# Nanobody design against a DUF2004 domain-containing protein

The target is a DUF2004 domain-containing protein from Alphaproteobacteria.

Target sequence: MSIDERERDAREKIKALYGTPEGEFGPTLFVSHHKEELETDYWTDTYSTDAPTAEQILDSLVLVDTWSSEDDDNVDTYDFSLPNEATNYLLSARFEDGEVVEVSMES

Starting nanobody, numbered sequentially along the chain: QVQLQESGGGLVQPGGSLRLSCAASGFLVSDYDLRWYRQAPGEEREFVAFILGPDDFTNYADSVKGRFTISRDNGKNTLYLQMNSLKPEDTAVYFCVAKLRGRPESWGQGTQVTVSS

Structure prediction before any mutation:
């Protein structure tokens, strides 16, 4: 599976997990945390609204790093964050056997 | 060499309290994201709580919210889990986990907590 395919799959999984029990401490918390903590100017400057939807926020995620959870050449972890370096927090998606098995909120 | 060692588990009656400790060596707890997980016999591992980043952003699984408190003491290089109002369903092996961005996570060996009348 190519890096571009994995990035696409990770973005799809992040969105699919939002609002589910499995996504409670990953995508769901990431969205609610930042809606509460970031100033209105960030939202209006970046999204042209002071109240973006979760879908708008998750669609806007930027891939900021890729790395190996096994400390080898197999890149299996994709880190996403908000545009314009708004936060130190990440959504980290980890692959096993070609499938996303975990999405976590990290710093 | 990154190492984590849990302690403080034991047998306690329902409604009781325990304080788990996770002593870290080979790294500074202030530099890492820290988490507690638990696993009951025959069940999948379950998230309990985290403390993230330099802002000490904490969050908890709904099943423990209001009863458990995660904290860290940077001077002692130790992560804690204060567990109050314990219930039989809290019975599990508890693991601490340390994670630095871009690096594999490190797990402790676990400490048994048993809540039994």
């Amino acid at each position: 599976m190519s890096i571009d395919e994995r990035e696409r799959d990770a973005r799809e999984k992040i969105k699919a997990l939002y609002g589910t029990p499995e996504g409670e401490f990953g995508p769901t918390l990431f969205v609610s945390h930042h809606k509460e903590e970031l100033e209105t100017d960030y939202w209006t400057d970046t999204y042209s609204t002071d109240a973006p939807t979760a879908e708008q926020i998750l669609d806007s995620l930027v891939l900021v790093d890729t790395w190996s959870s096994e400390d080898d050449d197999n890149v299996d972890t994709y880190d996403f964050s908000l545009p314009n370096e708004a936060t130190n927090y990440l959504l980290s998606a980890r692959f096993e056997d070609g499938e996303v098995v975990e999405v976590s909120m990290e710093s | 060499q990154v190492q984590l060692q849990e302690s403080g588990g034991g047998l306690v009656q329902p409604g009781g309290s325990l304080r788990l400790s996770c002593a870290a060596s080979g790294f500074l707890v202030s530099d890492y994201d820290l988490r507690w997980y638990r696993q009951a016999p025959g069940e999948e591992r379950e998230f309990v709580a985290f403390i993230l980043g330099p802002d000490d952003f904490t969050n908890y699984a709904d099943s423990v919210k209001g009863r458990f408190t995660i904290s860290r003491d940077n001077g002692k290089n130790t992560l804690y889990l204060q567990m109050n109002s314990l219930k039989p369903e809290d019975t599990a092996v508890y693991f601490c986990v340390a994670k630095l961005r871009g690096r594999p996570e490190s797990w402790g060996q676990g400490t048994q907590v048993t809540v039994s009348s």

All structures and effects on binding described here are computed, and none has been tested by experiment.

## CDR2 and the target's C-terminal end

Round 1 tries Leu52Phe, and the predicted consequence is much weaker binding. In the starting design, the binder's Leu52 in CDR2 rests against the target's Tyr89 and Met105. With phenylalanine there, the complex cannot be modelled reliably. Both side chains are hydrophobic, so the likely difficulty is the size and rigidity of the ring.

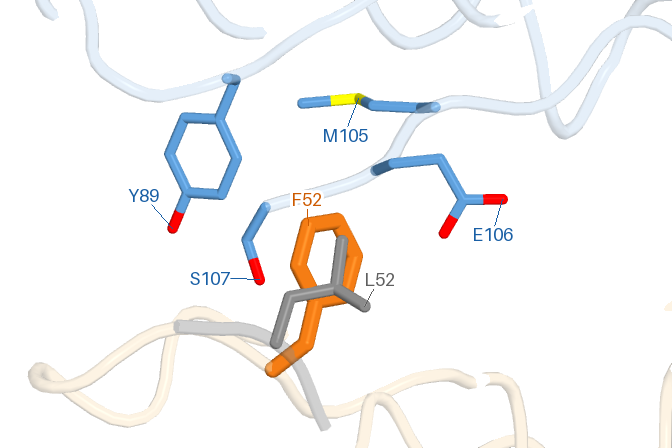
Leu52Phe near the target's Tyr89 and Met105, with the old side chain in gray, the new one in orange and target residues in blue. Dashes in these pictures mark polar contacts in a single prediction; the text follows the consensus of the predictions, so the two can differ.

Round 2, Gly53Asn/Arg101Gln/Arg103Thr, is worth a look because it impairs predicted binding. The binder's position 53 keeps its backbone hydrogen bond to Ser107, the target's last residue. In CDR3, Arg101 bonds to the backbone of target Asn88, whereas Gln101 reaches Ser107 instead; both lie against target Leu90. Binder position 103 only grazes target Trp67 either way, and the binder's Asn59 loses touch with target Phe25. Removing positive charge near an acidic target may hurt, but no single mutation can be blamed.

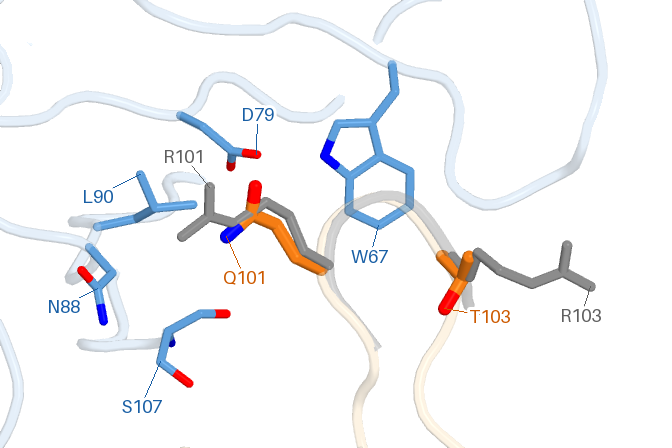
Arg101Gln and Arg103Thr with the target's Trp67, Asn88, Leu90 and Ser107.

In round 3, Arg35Gly/Gly102Glu/Pro104Leu reads as a large loss for predicted binding, and no dependable pose emerges. In the current lead, the binder's Arg35 hydrogen-bonds to the backbone of target Met105, its Gly102 skims target Trp67, and its Pro104 sits on target Ser69 and Asp71. The variant removes a hydrogen-bond donor, adds negative charge and gives up proline's stiffening of the loop, any of which could matter.

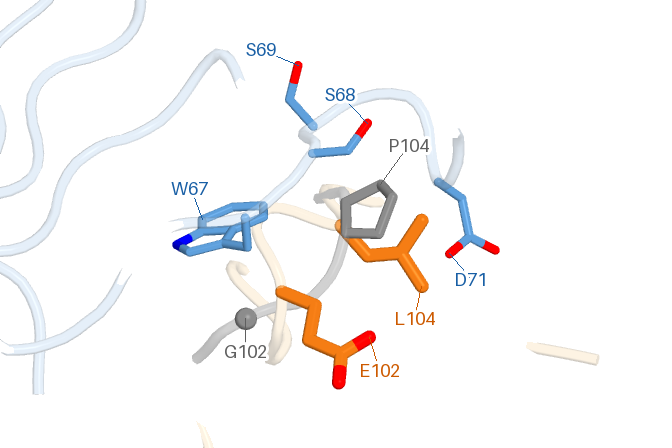
Pro104Leu and Gly102Glu, laid onto the earlier design's pose, beside the target's Trp67, Ser69 and Asp71.

The Gly53Thr variant of round 4 looks like a worse binder than the current lead in the predictions. The backbone hydrogen bond from binder position 53 to target Ser107 survives, so the contacts do not explain the decline. A branched side chain may restrict a loop shape that glycine adopts easily.

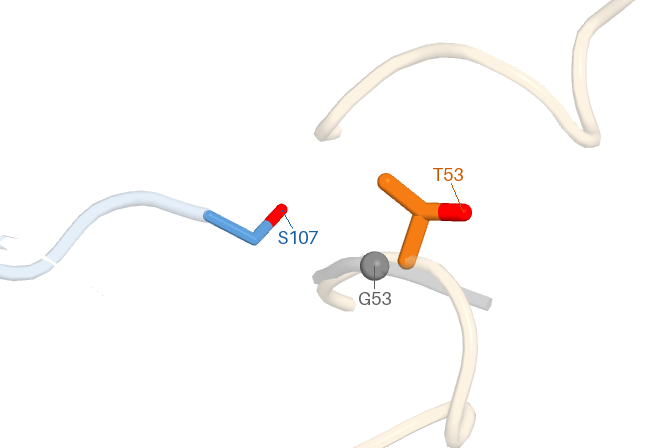
Gly53Thr next to the target's Ser107.

If Leu52Arg/Arg103Lys is introduced, as in round 5, the predicted verdict is severe impairment. The variant has no trustworthy placement on the target. Binder position 103 is marginal and keeps its charge, so suspicion falls on position 52, where a long, charged side chain replaces the leucine that fits against target Tyr89 and Met105. The pairing leaves this unproven.

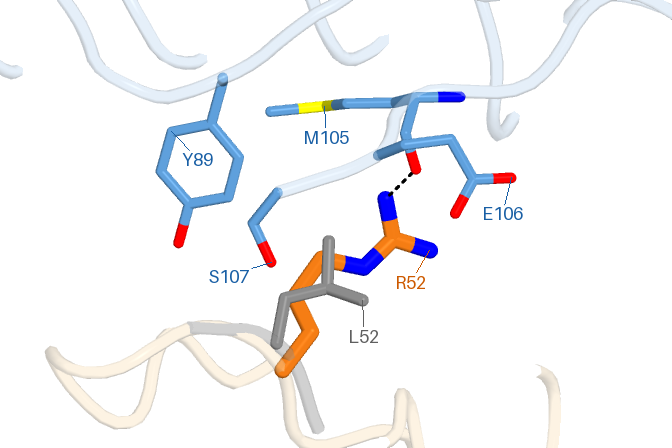
Leu52Arg near the target's Tyr89, Met105, Glu106 and Ser107.

## CDR3 and the target's strands

Round 6 makes Lys99Arg, with stronger binding as the computed consequence. The binder's Lys99 lies against target Trp67 and Glu106 and forms a salt bridge with the latter. Arg99 gives up that packing but bridges both Glu102 and Glu106 of the target, probably because its broad guanidinium group can serve neighboring carboxylates at once. Elsewhere in the binder, Arg35 gains a salt bridge to target Glu106 and Pro104 reaches target Glu70, while Arg101 loses its bond to target Asn88. This variant becomes the current lead.

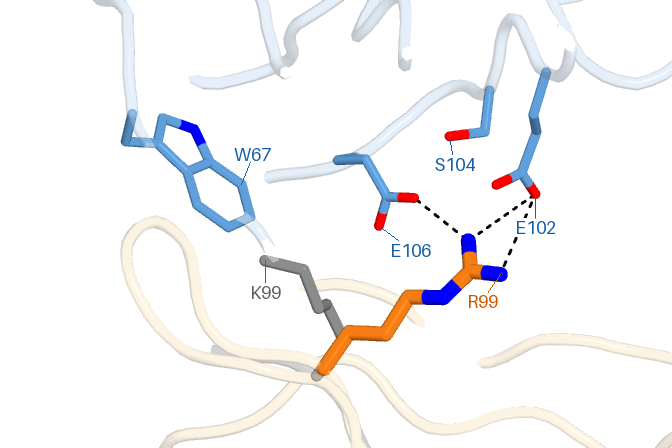
Lys99Arg with the target's Trp67, Glu102, Ser104 and Glu106.

Gly102Gln, in round 7, merits attention because it sharply reduces predicted binding. Where the binder's glycine hardly meets target Trp67, glutamine packs against the target's Trp67, Thr77, Ser92 and Arg94 and hydrogen-bonds to its Ser92, Arg94 and Ser104. The binder's Arg101 and Arg103 also settle on Trp67, and Arg103 pairs with target Asp71. However, binder Arg35 loses its links to target Met105 and Glu106, and binder Asp33 stops packing against target Ser107. The new contacts seem to come at the expense of a more valuable hold on the target's C-terminal end.

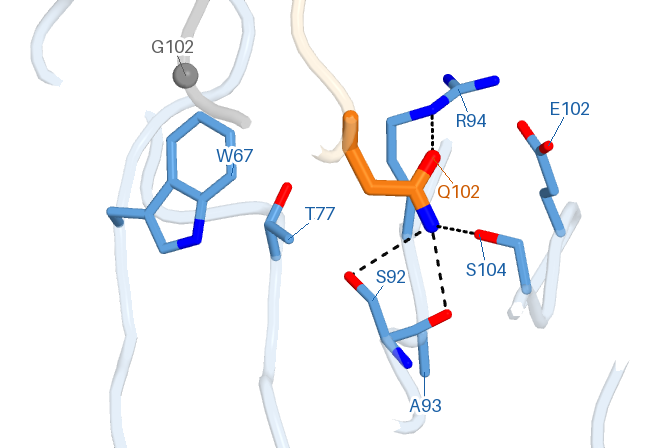
Gly102Gln, with the old binder laid onto the new pose, among the target's Trp67, Thr77, Ser92, Arg94 and Ser104.

On the modelling, round 8's Asp55Glu/Gly102His is a gain for binding. The binder's Asp55 scarcely reaches target Tyr89, but glutamate, one methylene longer, hydrogen-bonds to it. The binder's new His102 lies against target Trp67 and hydrogen-bonds to target Asp65, a natural role for a ring that is both aromatic and polar. Unlike glutamine, it leaves the contacts of binder Arg35 intact. The credit cannot be divided, and both mutations pass into the current lead.

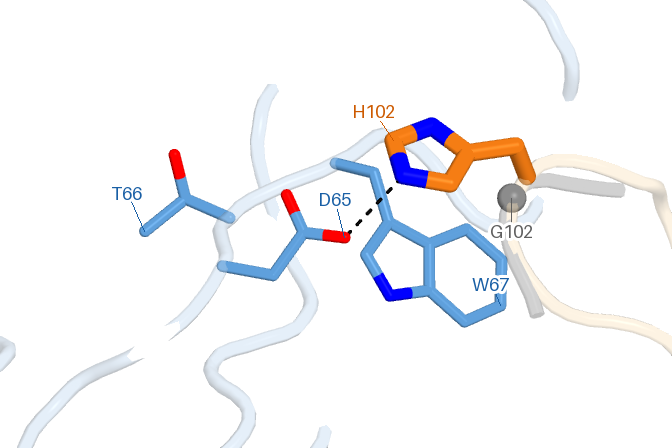
Gly102His beside the target's Asp65, Thr66 and Trp67.

Round 9's Arg99Gly/His102Gly variant is expected to bind far worse than the current lead. Stripping these binder side chains removes the salt bridges to target Glu102 and Glu106, the hydrogen bond to target Asp65 and the packing on target Trp67. The binder's Arg101 recovers its bond to the backbone of target Asn88, evidently too little to compensate. Adding glycines may also loosen CDR3.

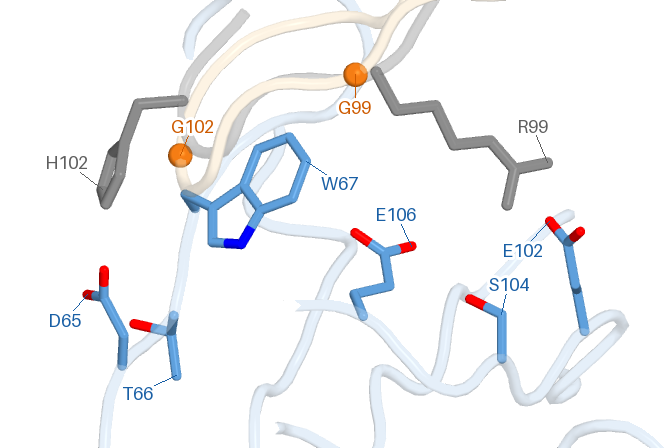
His102Gly and Arg99Gly with the target's Asp65, Trp67, Glu102 and Glu106.

## CDR2 and the patch around Tyr89 and Met105

With Leu52Ser introduced in round 10, the predicted verdict is a large impairment. Serine still touches target Tyr89 and even hydrogen-bonds to it, but it no longer reaches target Met105. Although the binder's Glu55 moves against Tyr89, its Phe57 lifts off that residue and its Phe50 leaves target Leu29. Together with the phenylalanine and arginine variants, this suggests that position 52 needs a medium-sized aliphatic side chain.

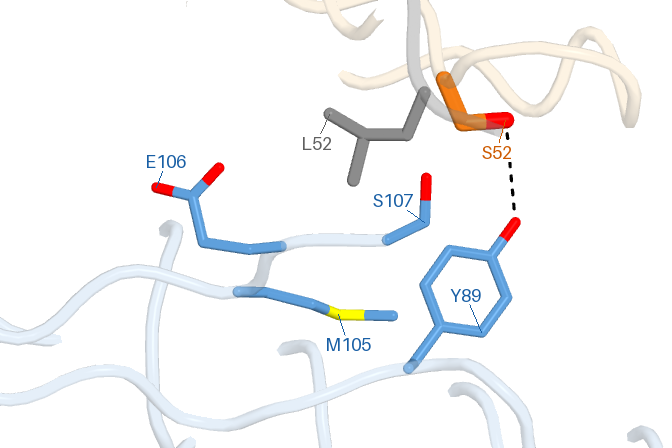
Leu52Ser near the target's Tyr89 and Met105.

Round 11 combines Phe57Ala/Arg101Lys, and the predicted consequence is greatly weakened binding, with no credible pose. In the current lead, the binder's Phe57 spans the target's Leu29, His33, Tyr89 and Met105, a surface that alanine is too small to cover. The binder's Arg101 now forms a salt bridge with target Asp65 and lies against target Trp67 and Leu90; lysine keeps the charge but lacks the flat guanidinium group. Losing the ring seems the more drastic change, though both may contribute.

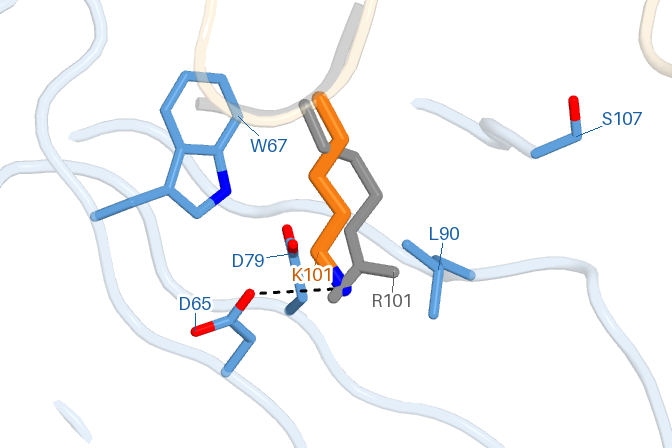
Arg101Lys with the target's Asp65, Trp67 and Leu90.

Gly53Lys/Phe57Leu, round 12, is of interest because it lowers computed binding. The binder's Lys53 retains the backbone hydrogen bond to target Ser107 and adds another bond to that residue. Its Leu57 holds on to target His33 and Tyr89 but falls short of Leu29 and Met105. Reduced hydrophobic coverage is a plausible cause, but replacing Gly53 is unfavorable by itself in round 4 and may cost something here too.

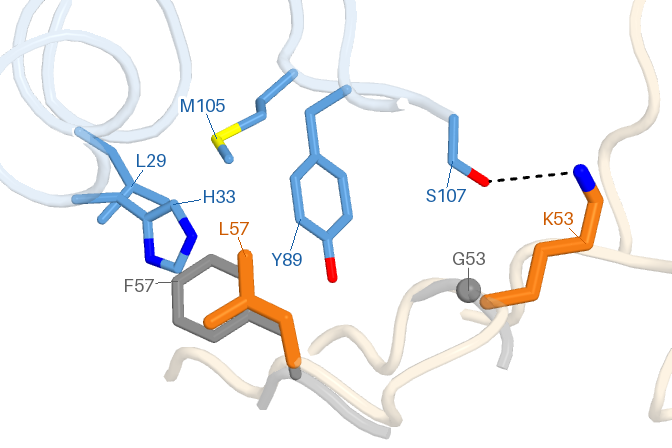
Phe57Leu and Gly53Lys with the target's Leu29, His33, Tyr89, Met105 and Ser107.

## The acidic residues facing CDR3

In round 13, Arg99Asp comes across as a loss for predicted binding. The salt bridges from binder position 99 to target Glu102 and Glu106 disappear, and a negative charge now sits near Glu106. The binder's Arg35 also loses Glu106, while its Arg101 leaves target Leu90 and pairs with that glutamate instead. This substitute salt bridge may cushion the charge reversal.

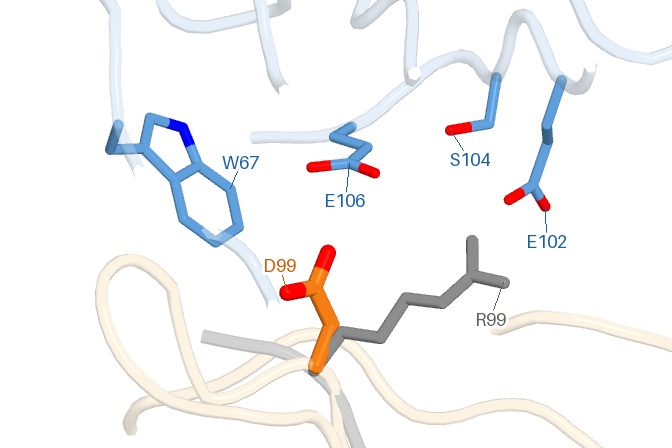
Arg99Asp facing the target's Glu102, Ser104 and Glu106.

The Asn59Ser/Arg99Leu variant in round 14 looks, by prediction, like a poorer binder than the current lead. Binder position 59 trades contact with target Leu29 for target Phe25, and the uncharged Leu99 only brushes target Glu106. The binder's Arg35 picks up the target's Glu102 and Ser104 but releases the backbone of Met105. The missing salt bridges at position 99 are the likelier cause, although serine's effect is not isolated.

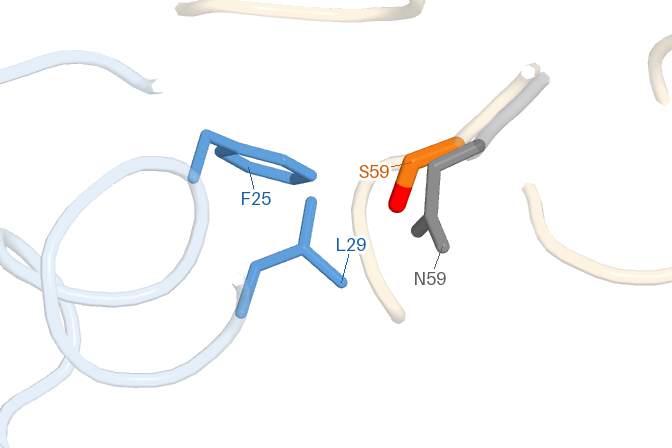
Asn59Ser beside the target's Phe25 and Leu29.

If Phe57Leu/Arg99Lys is introduced, as in round 15, predicted binding suffers heavily. The binder's Leu57 again misses target Leu29 and Met105, and its Lys99 bridges to target Glu106 but not Glu102. Binder Arg35 loses its salt bridge, and binder Pro104 comes off target Asp71. New backbone contacts from binder Arg101 to target Asn88 and Ser107, and closer packing of binder Glu55 on target Tyr89, do not offset this. Mild-looking substitutions appear to erode the hydrophobic and charged patches together.

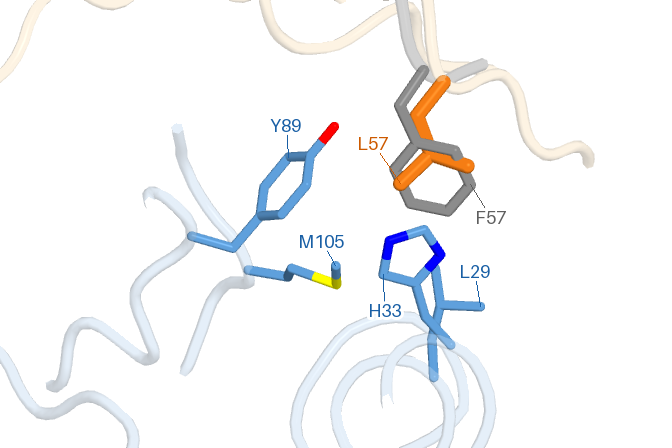
Phe57Leu with the target's Leu29, His33, Tyr89 and Met105.

Round 16 tests Arg101His, whose modelled consequence is weaker binding. The binder's histidine hydrogen-bonds to the target's Asp65, Trp67 and Asp79 and packs against Asp65 and Trp67. It gives up arginine's salt bridge with Asp65 and its reach to target Leu90. A shorter, mostly neutral side chain seems to suit this acidic area less well, despite the added hydrogen bonds.

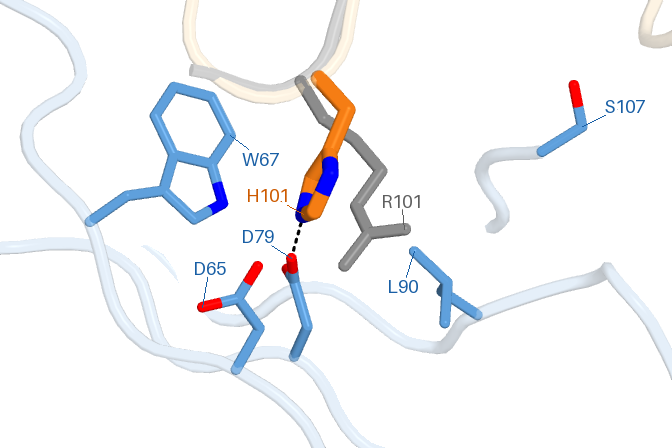
Arg101His among the target's Asp65, Trp67, Asp79 and Leu90.

Arg99Tyr, in round 17, deserves a look because it strongly impairs predicted binding. The binder's tyrosine makes no lasting contact with the target, leaving target Glu102 and Glu106 without their arginine partner at this position. Lost charge cannot be the whole story, since aspartate does less harm. The bulky ring may fit poorly, but the contacts do not settle this.

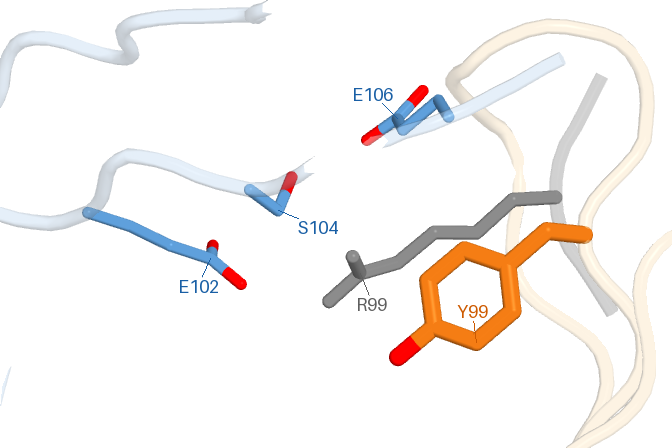
Arg99Tyr near the target's Glu102, Ser104 and Glu106.

## CDR1 and the edges of the interface

Judging by the predictions, round 18's Leu34Phe/Phe50Leu/Arg103Thr is a gain for binding. Binder position 34 has no consistent target contact in either form, Leu50 only grazes the target Leu29 that Phe50 rests on, and position 103 stays peripheral, near target Trp67. The favorable changes lie elsewhere: binder Arg101 hydrogen-bonds to the backbones of target Asn88 and Ser107, and binder Glu55 packs against target Tyr89 as binder Phe57 leaves it. The mutations may help the loops settle, but their own contacts do not explain the gain. All three join the current lead.

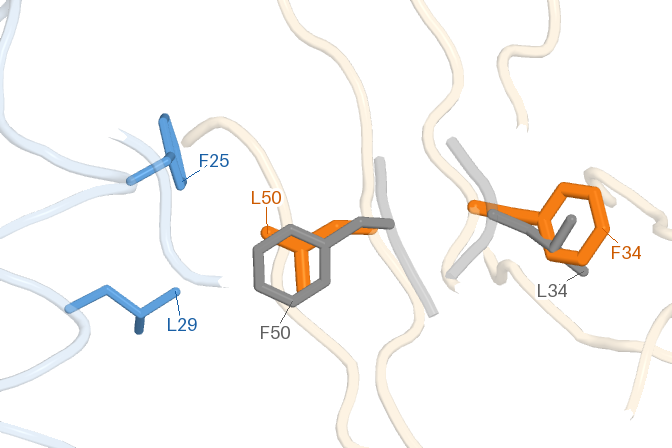
Phe50Leu and Leu34Phe, shown with the target's Phe25 and Leu29.

The Asp33Arg/Gly53Thr/Arg99Tyr variant of round 19 is predicted to be a far worse binder than the current lead, and its pose cannot be established. The binder's Asp33 sits near the like-charged target Glu106, but it also hydrogen-bonds to and packs against target Ser107. Arginine might relieve the repulsion while disturbing those contacts. Because Gly53Thr and Arg99Tyr are each unfavorable alone, the round says little about Asp33Arg itself.

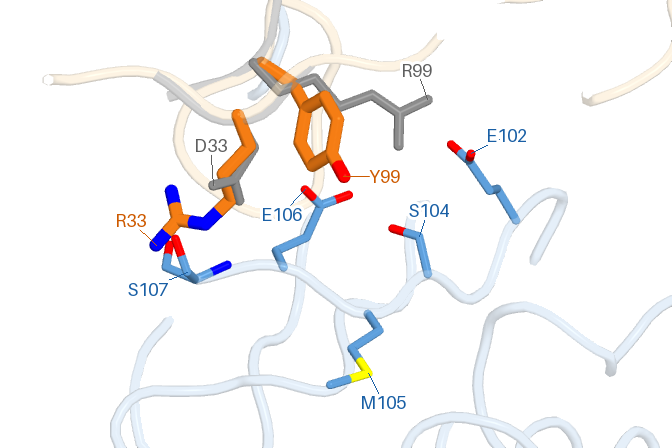
Asp33Arg and Arg99Tyr, laid onto the earlier design's pose, near the target's Glu102, Glu106 and Ser107.

## The resulting design

The best design overall is the lead from round 18, which carries Leu34Phe/Phe50Leu/Asp55Glu/Lys99Arg/Gly102His/Arg103Thr. It is predicted to bind far better than the starting nanobody, and its interface is modelled with confidence.

Final sequence: QVQLQESGGGLVQPGGSLRLSCAASGFLVSDYDFRWYRQAPGEEREFVALILGPEDFTNYADSVKGRFTISRDNGKNTLYLQMNSLKPEDTAVYFCVARLRHTPESWGQGTQVTVSS

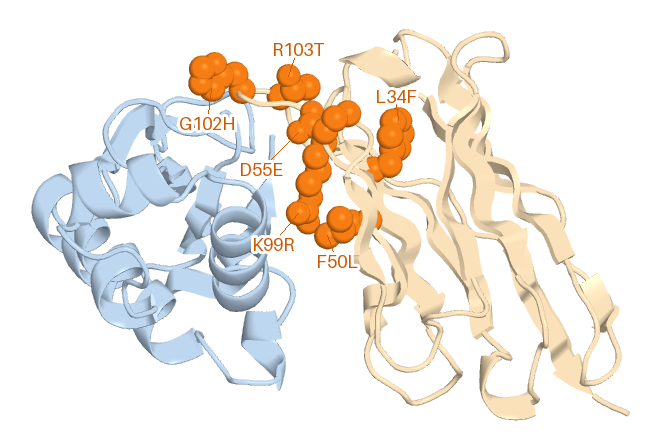
The whole final complex, with the target in pale blue, the binder in pale orange and the side chains that differ from the start as orange spheres.

## What the target wants from a binder

The predictions favor a closely fitted hydrophobic CDR2, with the binder's Leu52 against target Tyr89 and Met105 and its Phe57 across target Leu29, His33 and Met105. They also favor arginine at binder position 99, bridging target Glu102 and Glu106, and at 101, reaching target Leu90 and the nearby backbone. The binder's Asp33, Arg35 and Gly53 hold the target's last residues, Met105 to Ser107, and its Pro104 rests on the target loop from Ser69 to Asp71.

Glu55 and His102 in the binder are favored as a pair, the first engaging target Tyr89 and the second target Asp65 and Trp67. Phe34, Leu50 and Thr103 are likewise supported only as a set.

The predictions argue against making binder position 52 bulkier, polar or charged, shrinking Phe57, adding a side chain at 53, and replacing Arg99 or Arg101. Glutamine at binder position 102 is also disfavored: extra contacts appear to be a poor trade when they loosen the hold on the target's C-terminal end.